Side-chain changes in a minibinder against a YecA family protein

The surface considered here belongs to a YecA family protein from Pseudomonadota, whose sequence may represent a single domain. It is mostly helical, with some loop residues, and mixes acidic side chains with nonpolar ones. The binder is a 94-residue miniprotein. All structures and binding outcomes below come from predicted complexes, and none is measured.

Target sequence: MTSEQESKLAWLLAVAADSAPESVAETHAVVTGLLCGKPDQDENELATHLAALQVGDWTSERILDQLGPALKQLRNELASENMDFQLLLPTEDRPLEERTRCLAHWCSGFLTGFGAASPTIRSEEASDALRMVEQIARAATDPDSDQEAEEGAYIELVEFVRVAILMLREECRSGVTKH

Starting binder sequence: SMREKVLDILKEILEEADEKGLSVIDIRSDFSKVIYMVYKYRKNKGDSGGSLRKYIKKFREAIELVREFLESDDEEDKEELIEEIVDIFFEDDE

The two are predicted to dock like this:
Amino acid sequence: MTSEQESKLAWLLAVAADSAPESVAETHAVVTGLLCGKPDQDENELATHLAALQVGDWTSERILDQLGPALKQLRNELASENMDFQLLLPTEDRPLEERTRCLAHWCSGFLTGFGAASPTIRSEEASDALRMVEQIARAATDPDSDQEAEEGAYIELVEFVRVAILMLREECRSGVTKH
Amino acid sequence: SMREKVLDILKEILEEADEKGLSVIDIRSDFSKVIYMVYKYRKNKGDSGGSLRKYIKKFREAIELVREFLESDDEEDKEELIEEIVDIFFEDDE
Repeated sequence: MTSEQESKLAWLLAVAADSAPESVAETHAVVTGLLCGKPDQDENELATHLAALQVGDWTSERILDQLGPALKQLRNELASENMDFQLLLPTEDRPLEERTRCLAHWCSGFLTGFGAASPTIRSEEASDALRMVEQIARAATDPDSDQEAEEGAYIELVEFVRVAILMLREECRSGVTKH
Repeated sequence: SMREKVLDILKEILEEADEKGLSVIDIRSDFSKVIYMVYKYRKNKGDSGGSLRKYIKKFREAIELVREFLESDDEEDKEELIEEIVDIFFEDDE
């Protein structure tokens, strides 16, 4: 485990509702979704949104004071031309069923944060990306979903989601609300 | 010229993976970068690049050819496979 991964896990464990891997993944995704939906918001605005979503039962002042560097690091990962951003999901040694469940919770958290940022989506590619992320998120809430997961299919979905949310972020950077 | 740039990048990725015994899983992120780079290039040129579903399909096809590359012992087959992988990234969709 790298020092960067340890730092990321530490702050997420501090703000997640509990330490379950699904909750940690979902919390990472809520923050990611906010940053994708309104990429230009500063750290004060981000902390205000996170407090309003009741992430970790924290006030905006506490978020800024204790989590500011972590939020800045995540923003930098999302902005990287090297695509440094990675979804926070269980490692390869965990059961595929757990990893797949966490991916669905990640997508659900992303949609929550993205929606809270009030994004403007205009391209067909961005609409398709949102629809696909929504389909993956619904798999976590469908008790009759019995499809066998394959390692290759999981990897493809993770990379799809990673590319999709970066495309969504790019769309929201170029979008301007007219007044 | 963008095709040549992508070819050079893929050669470096695949030859390093072959040399170090890396798997498709180990280099998956590098392929995502290539797909995203081509997507942005074509979008900036105004190409009708298609939906994200089409890019997922291209990603899946490329991954299968990478698996064949890593399993092959024939250098001529490997050279052909690299060209096929590059062609997937630059295919026009119907």

The starting design has no reliably predicted placement on the target and serves as the first lead. Each mutant is made from the current lead and compared with it, and every change is in the binder.

1. p.Lys33Leu/p.Arg60Leu is less likely to bind than the starting design, by the model. Two positive side chains, in helices 2 and 3 respectively, become nonpolar. Neither design settles into a dependable pose, so contacts cannot explain the difference. Both changes are dropped.

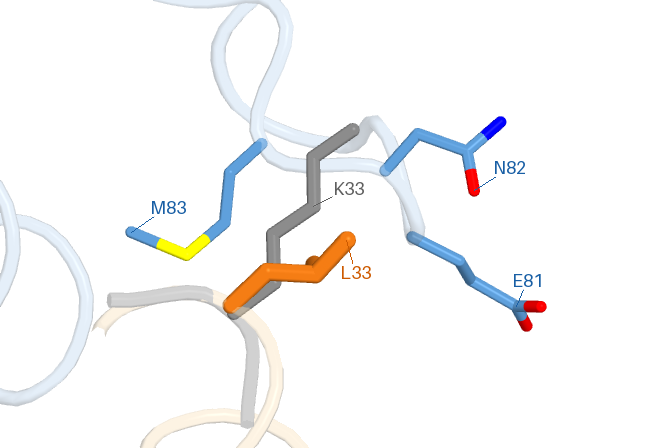
The binder's p.Lys33Leu change near target Glu81, Asn82 and Met83, with the old side chain gray, the new one orange and target residues blue, as in all close-ups. In every panel, a dashed line is a polar contact in that particular model; the text goes by what most predictions agree on, which may be fewer bonds.

2. With p.Lys33Arg/p.Leu52Phe, the model finds binding more likely. A defined complex appears, in which Arg33 of helix 2 rests against target Asn82. Phe52 of helix 3 lies among target Asp128, Ala129, Met132, Ala164 and Met167, and its backbone hydrogen-bonds to Asp128. A broad aromatic ring plausibly fills this largely nonpolar patch better than leucine, but the two changes share the credit. This mutant becomes the current lead.

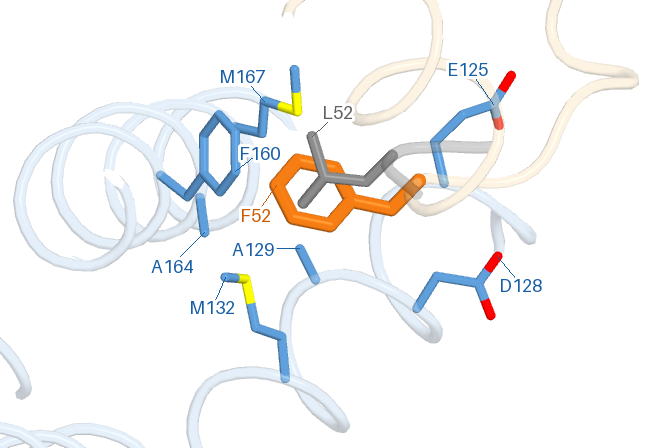
The p.Leu52Phe change with target Asp128, Ala129, Met132, Phe160, Ala164 and Met167.

3. p.Ile56Met leaves the predicted likelihood of binding about the same. In helix 3, the flexible methionine meets target Met132 and Phe160 just as the branched isoleucine does, suggesting that either nonpolar shape serves. Elsewhere, binder Ser29 gains a hydrogen bond to target Glu159 and binder Arg33 reaches target Met83, without a net benefit. The lead keeps Ile56.

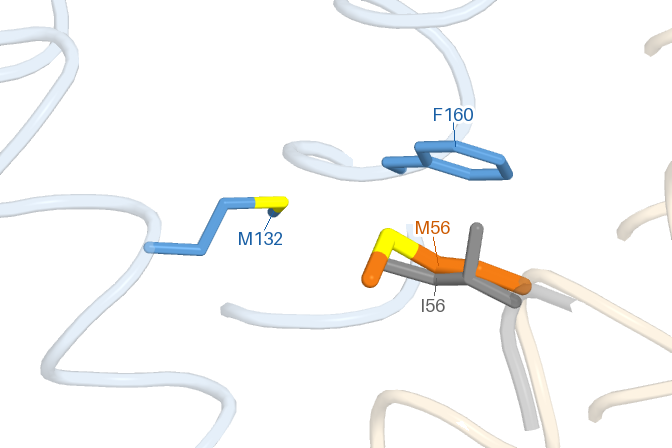
The p.Ile56Met change beside target Met132 and Phe160.

4. p.Ser48Asn is about as likely to bind as the current lead, by the model. This binder loop residue only grazes target Glu125, whether it carries a hydroxyl or a longer amide. So marginal a contact probably leaves little to gain or lose, and Ser48 stays.

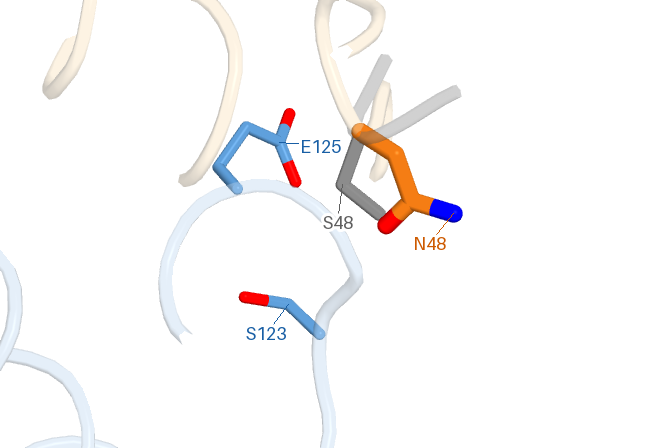
The p.Ser48Asn change near target Ser123 and Glu125.

5. For p.Lys40Gln, the model makes binding less likely. Lys40 in helix 2 only brushes target Glu170, yet with glutamine the binder can no longer be placed reliably. Opposite charges attract without close packing, so the loss of positive charge near this glutamate may be the cause. Lys40 is retained.

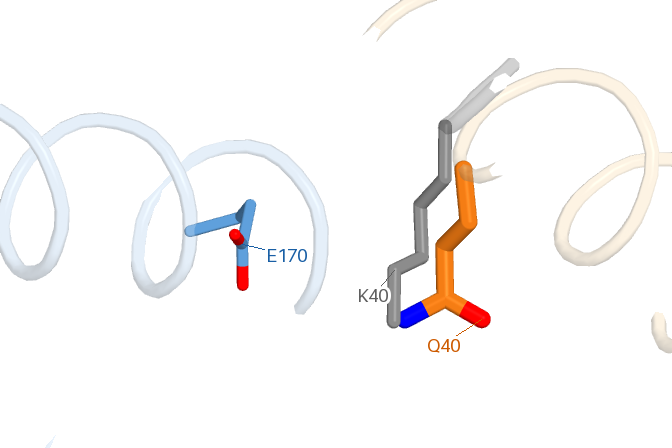
The p.Lys40Gln change beside target Glu170.

6. p.Arg33Tyr/p.Gly49Asn is, by the model, neither more nor less likely to bind. Tyr33 leans on target Met83 where arginine meets Asn82, and loop position 49 still only skims target Glu125. Binder Lys43 loses its hydrogen bond to the backbone of target Glu170. Arginine is apparently not essential at 33, though the two changes could offset each other. Neither is kept.

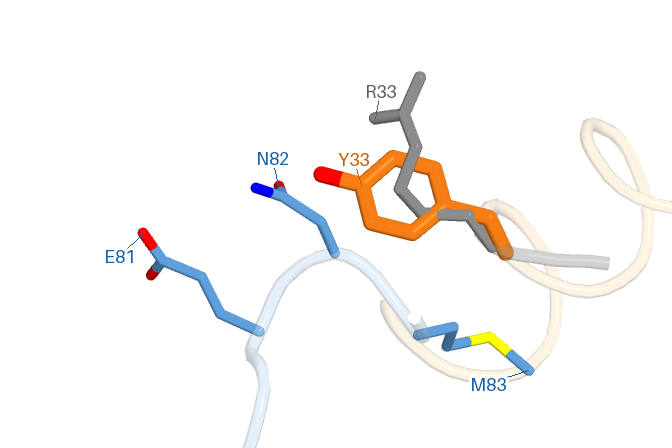
The p.Arg33Tyr change near target Glu81, Asn82 and Met83.

7. p.Tyr55Leu makes no clear difference to the modelled chance of binding. The tyrosine ring in helix 3 lies against target Val163 and Met167, which the smaller leucine scarcely reaches. Binder Ile56 also loses contact with target Met132, while binder Arg53 gains a salt bridge to target Asp128. That new charge pair may make up for the thinner packing. The lead is unchanged.

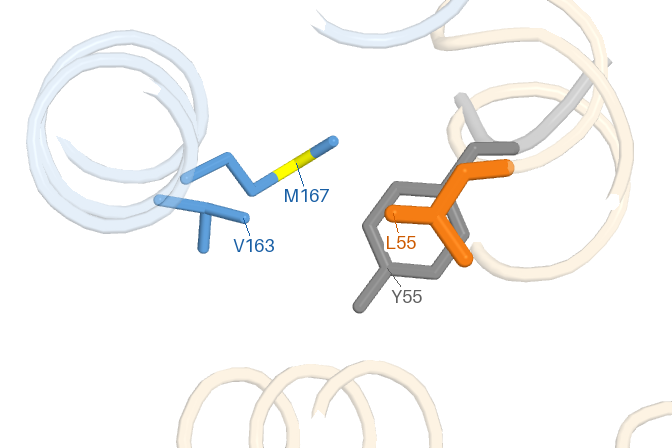
The p.Tyr55Leu change with target Val163 and Met167.

8. p.Ser32Asp is far less likely to bind, by the model. Ser32 in helix 2 hydrogen-bonds to target Glu159, and the mutant has no dependable pose. Aspartate cannot normally donate that bond and would set one negative charge against another, which probably explains the size of the drop. Ser32 remains.

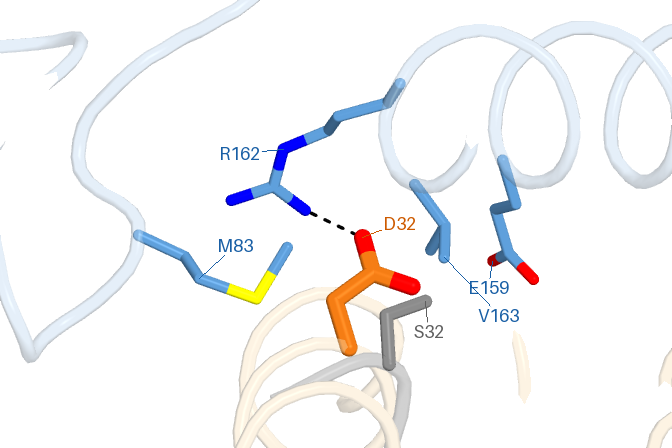
The p.Ser32Asp change among target Met83, Glu159, Arg162 and Val163.

9. With p.Tyr36Gln, predicted binding becomes much less likely. Tyr36 in helix 2 nestles against target Met83, Leu166 and Met167 and hydrogen-bonds to the Leu166 backbone. With glutamine, the complex is no longer well defined. An amide can form hydrogen bonds, but presumably cannot cover these three nonpolar side chains as a ring does. The change is discarded.

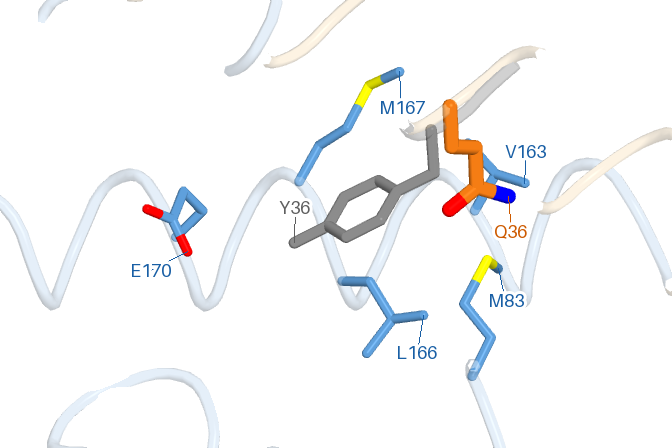
The p.Tyr36Gln change, laid onto the earlier design's pose, with target Met83, Leu166 and Met167.

10. The model rates p.Tyr39Lys/p.Arg60Asp far less likely to bind. In the current lead, Tyr39 of helix 2 contacts target Glu125 and Met167, while Arg60 of helix 3 lies against target Glu156 and Phe160 and forms a salt bridge with Glu156. The mutant lacks a reliable placement. Losing the ring could hurt, as could putting an acid beside Glu156, and this pair does not separate the two. Neither change is carried forward.

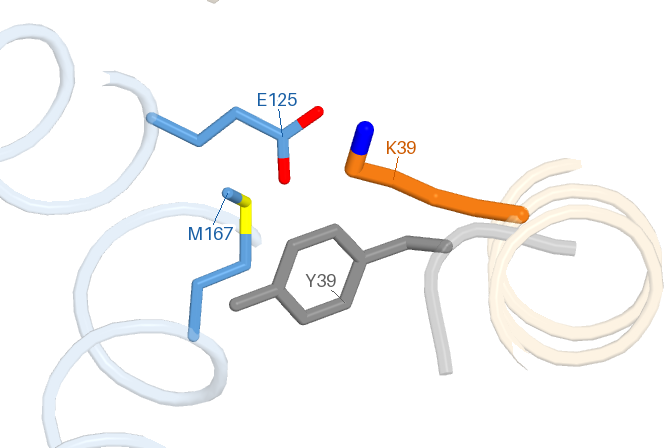
The p.Tyr39Lys change near target Glu125 and Met167.

11. p.Tyr36Lys/p.Phe59Leu has a much lower chance of binding, by the model. Tyr36 gives up its ring for a charged chain at the target's Met83, Leu166 and Met167 patch, and helix 3 loses the ring that meets target Phe160. No trustworthy pose remains. Mutant 9 suggests that losing Tyr36 could be enough, so the effect of Leu59 is unresolved. The lead keeps both rings.

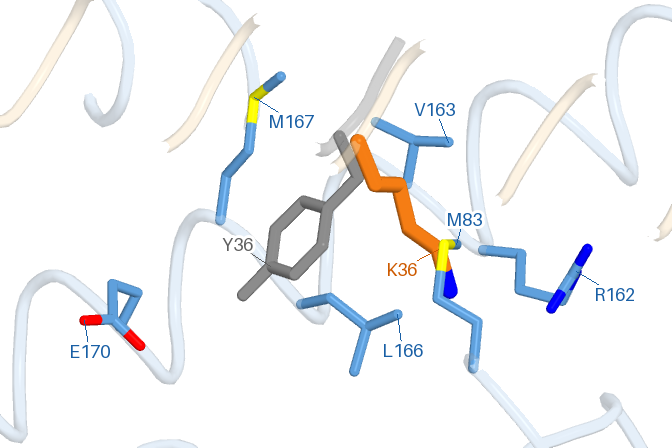
The p.Tyr36Lys change, overlaid on the earlier design's pose, with target Met83, Leu166, Met167 and Glu170.

12. For p.Tyr36Phe, the modelled likelihood of binding is essentially unchanged. Phenylalanine keeps the contacts with target Met83, Leu166 and Met167 but has no hydroxyl for the Leu166 backbone. Binder Arg33 picks up target Met83, and binder Tyr39 loses target Glu125. Alongside the glutamine and lysine mutants, this suggests that the ring matters at 36 and its hydrogen bond is dispensable. Tyr36 stays.

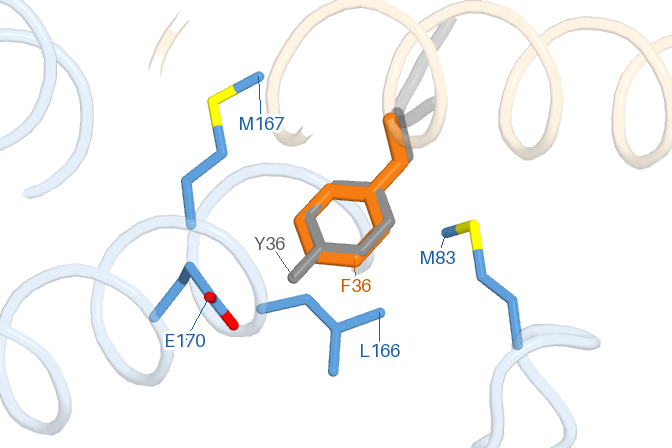
The p.Tyr36Phe change with target Met83, Leu166, Met167 and Glu170.

13. p.Arg60Met is less likely to bind, by the model. Methionine offers a long chain that could lie against target Phe160, but no charge to pair with Glu156, and the pose becomes uncertain. The salt bridge therefore seems to matter, which also fits the poorer outcomes of the double mutants carrying leucine or aspartate here. Arg60 is kept.

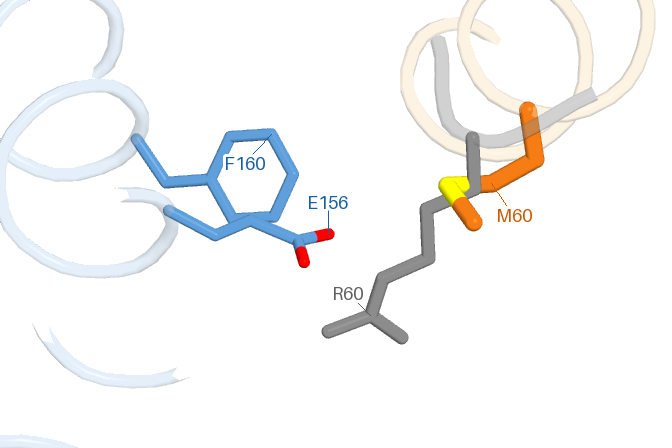
The p.Arg60Met change beside target Glu156 and Phe160.

14. By the model, p.Tyr39Phe is about as likely to bind as the current lead. The ring still meets target Glu125 and Met167 and now also touches Glu170. As at 36, the hydroxyl appears to add little. The lead retains Tyr39.

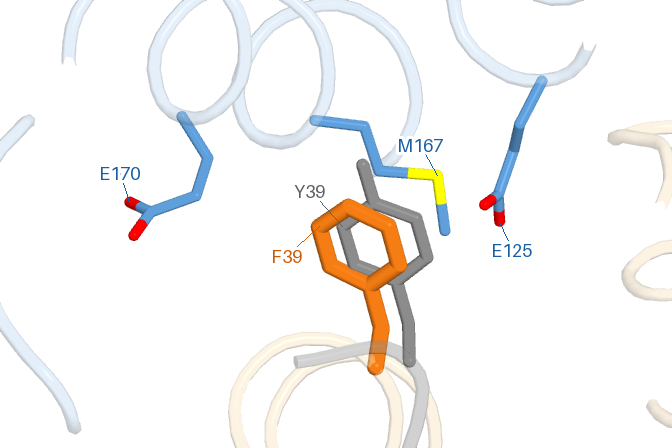
The p.Tyr39Phe change with target Glu125, Met167 and Glu170.

15. p.Arg28Glu/p.Arg33Ile lowers the predicted likelihood of binding. In helix 2 of the lead, Arg28 lies against target Ile155 and Glu159, and Arg33 against Asn82. The mutant cannot be placed with confidence. Repulsion between binder Glu28 and target Glu159 is a plausible cause, but the short, branched Ile33 may contribute too. Both changes are set aside.

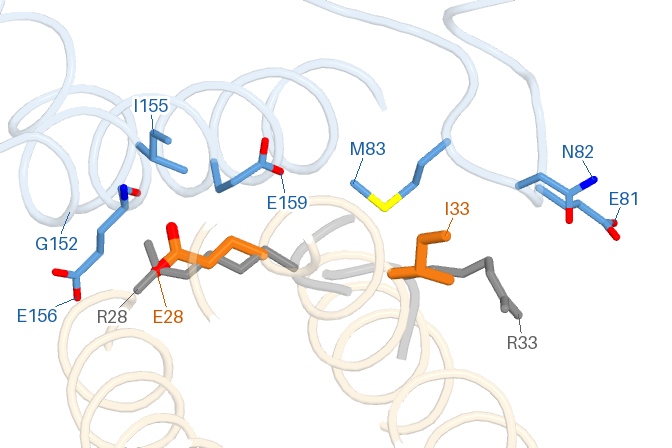
The p.Arg28Glu/p.Arg33Ile changes near target Asn82, Met83, Ile155, Glu156 and Glu159.

16. p.Phe31Ile is far more likely to bind, by the model. Neither side chain at this helix 2 position holds a steady contact with the target, so the effect appears indirect. Binder Ser29 gains a hydrogen bond to target Glu159, and binder Lys40 and Lys43 gain salt bridges to target Glu170 and Glu125, respectively. Three contacts disappear: binder Tyr39 with target Glu125, the Lys43 bond to the target's Glu170 backbone, and the Phe52 backbone bond to target Asp128. Isoleucine may alter how the binder's helices sit together, though the contacts do not establish this. The mutant becomes the current lead.

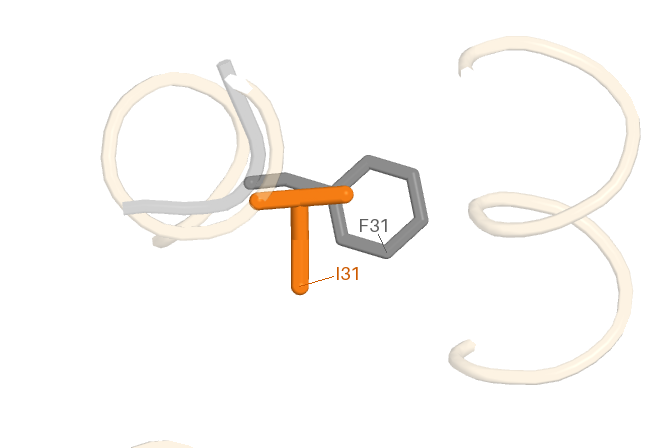
The p.Phe31Ile change, with no target residue close enough to be drawn.

The best design overall is mutant 16, which carries p.Phe31Ile/p.Lys33Arg/p.Leu52Phe. By the model it is far more likely to bind than the starting design, and its interface is predicted with confidence.

Final binder sequence: SMREKVLDILKEILEEADEKGLSVIDIRSDISRVIYMVYKYRKNKGDSGGSFRKYIKKFREAIELVREFLESDDEEDKEELIEEIVDIFFEDDE

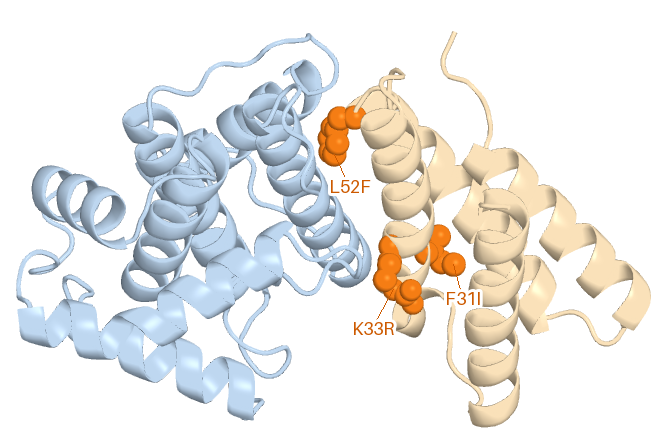
The whole final complex, with the target pale blue, the binder pale orange and the side chains that differ from the start as orange spheres.

Against this target, the predictions favor a nonpolar center presented by binder helices 2 and 3. Position 36 calls for an aromatic ring, tyrosine or phenylalanine, over target Met83, Leu166 and Met167, and either ring serves at 39 beside Met167. Binder Phe52 reaches a broad patch including target Ala129, Met132, Phe160, Val163 and Ala164, although its benefit is seen only together with Arg33. Binder Tyr55, Ile56 and Phe59 cover target Phe160, with leucine tolerated at 55 and methionine at 56.

Around that center, the predictions favor positive charges and hydrogen-bond donors facing the target's glutamates. Binder Arg60 pairs with Glu156, Lys40 with Glu170, and Lys43 with Glu125 and Glu171, while Ser29 and Ser32 bond to Glu159. The binder's Ser48 and Gly49 backbone also bond to target Glu125, but the loop looks tolerant of change. Away from the contact surface, isoleucine is strongly preferred to phenylalanine at 31.

The predictions argue against an acid at 32, a polar chain in place of the ring at 36, and loss of the positive charge at 40 or 60. Acids at 28 and 60 and lysine at 39 also look unfavorable, though that evidence comes only from double mutants.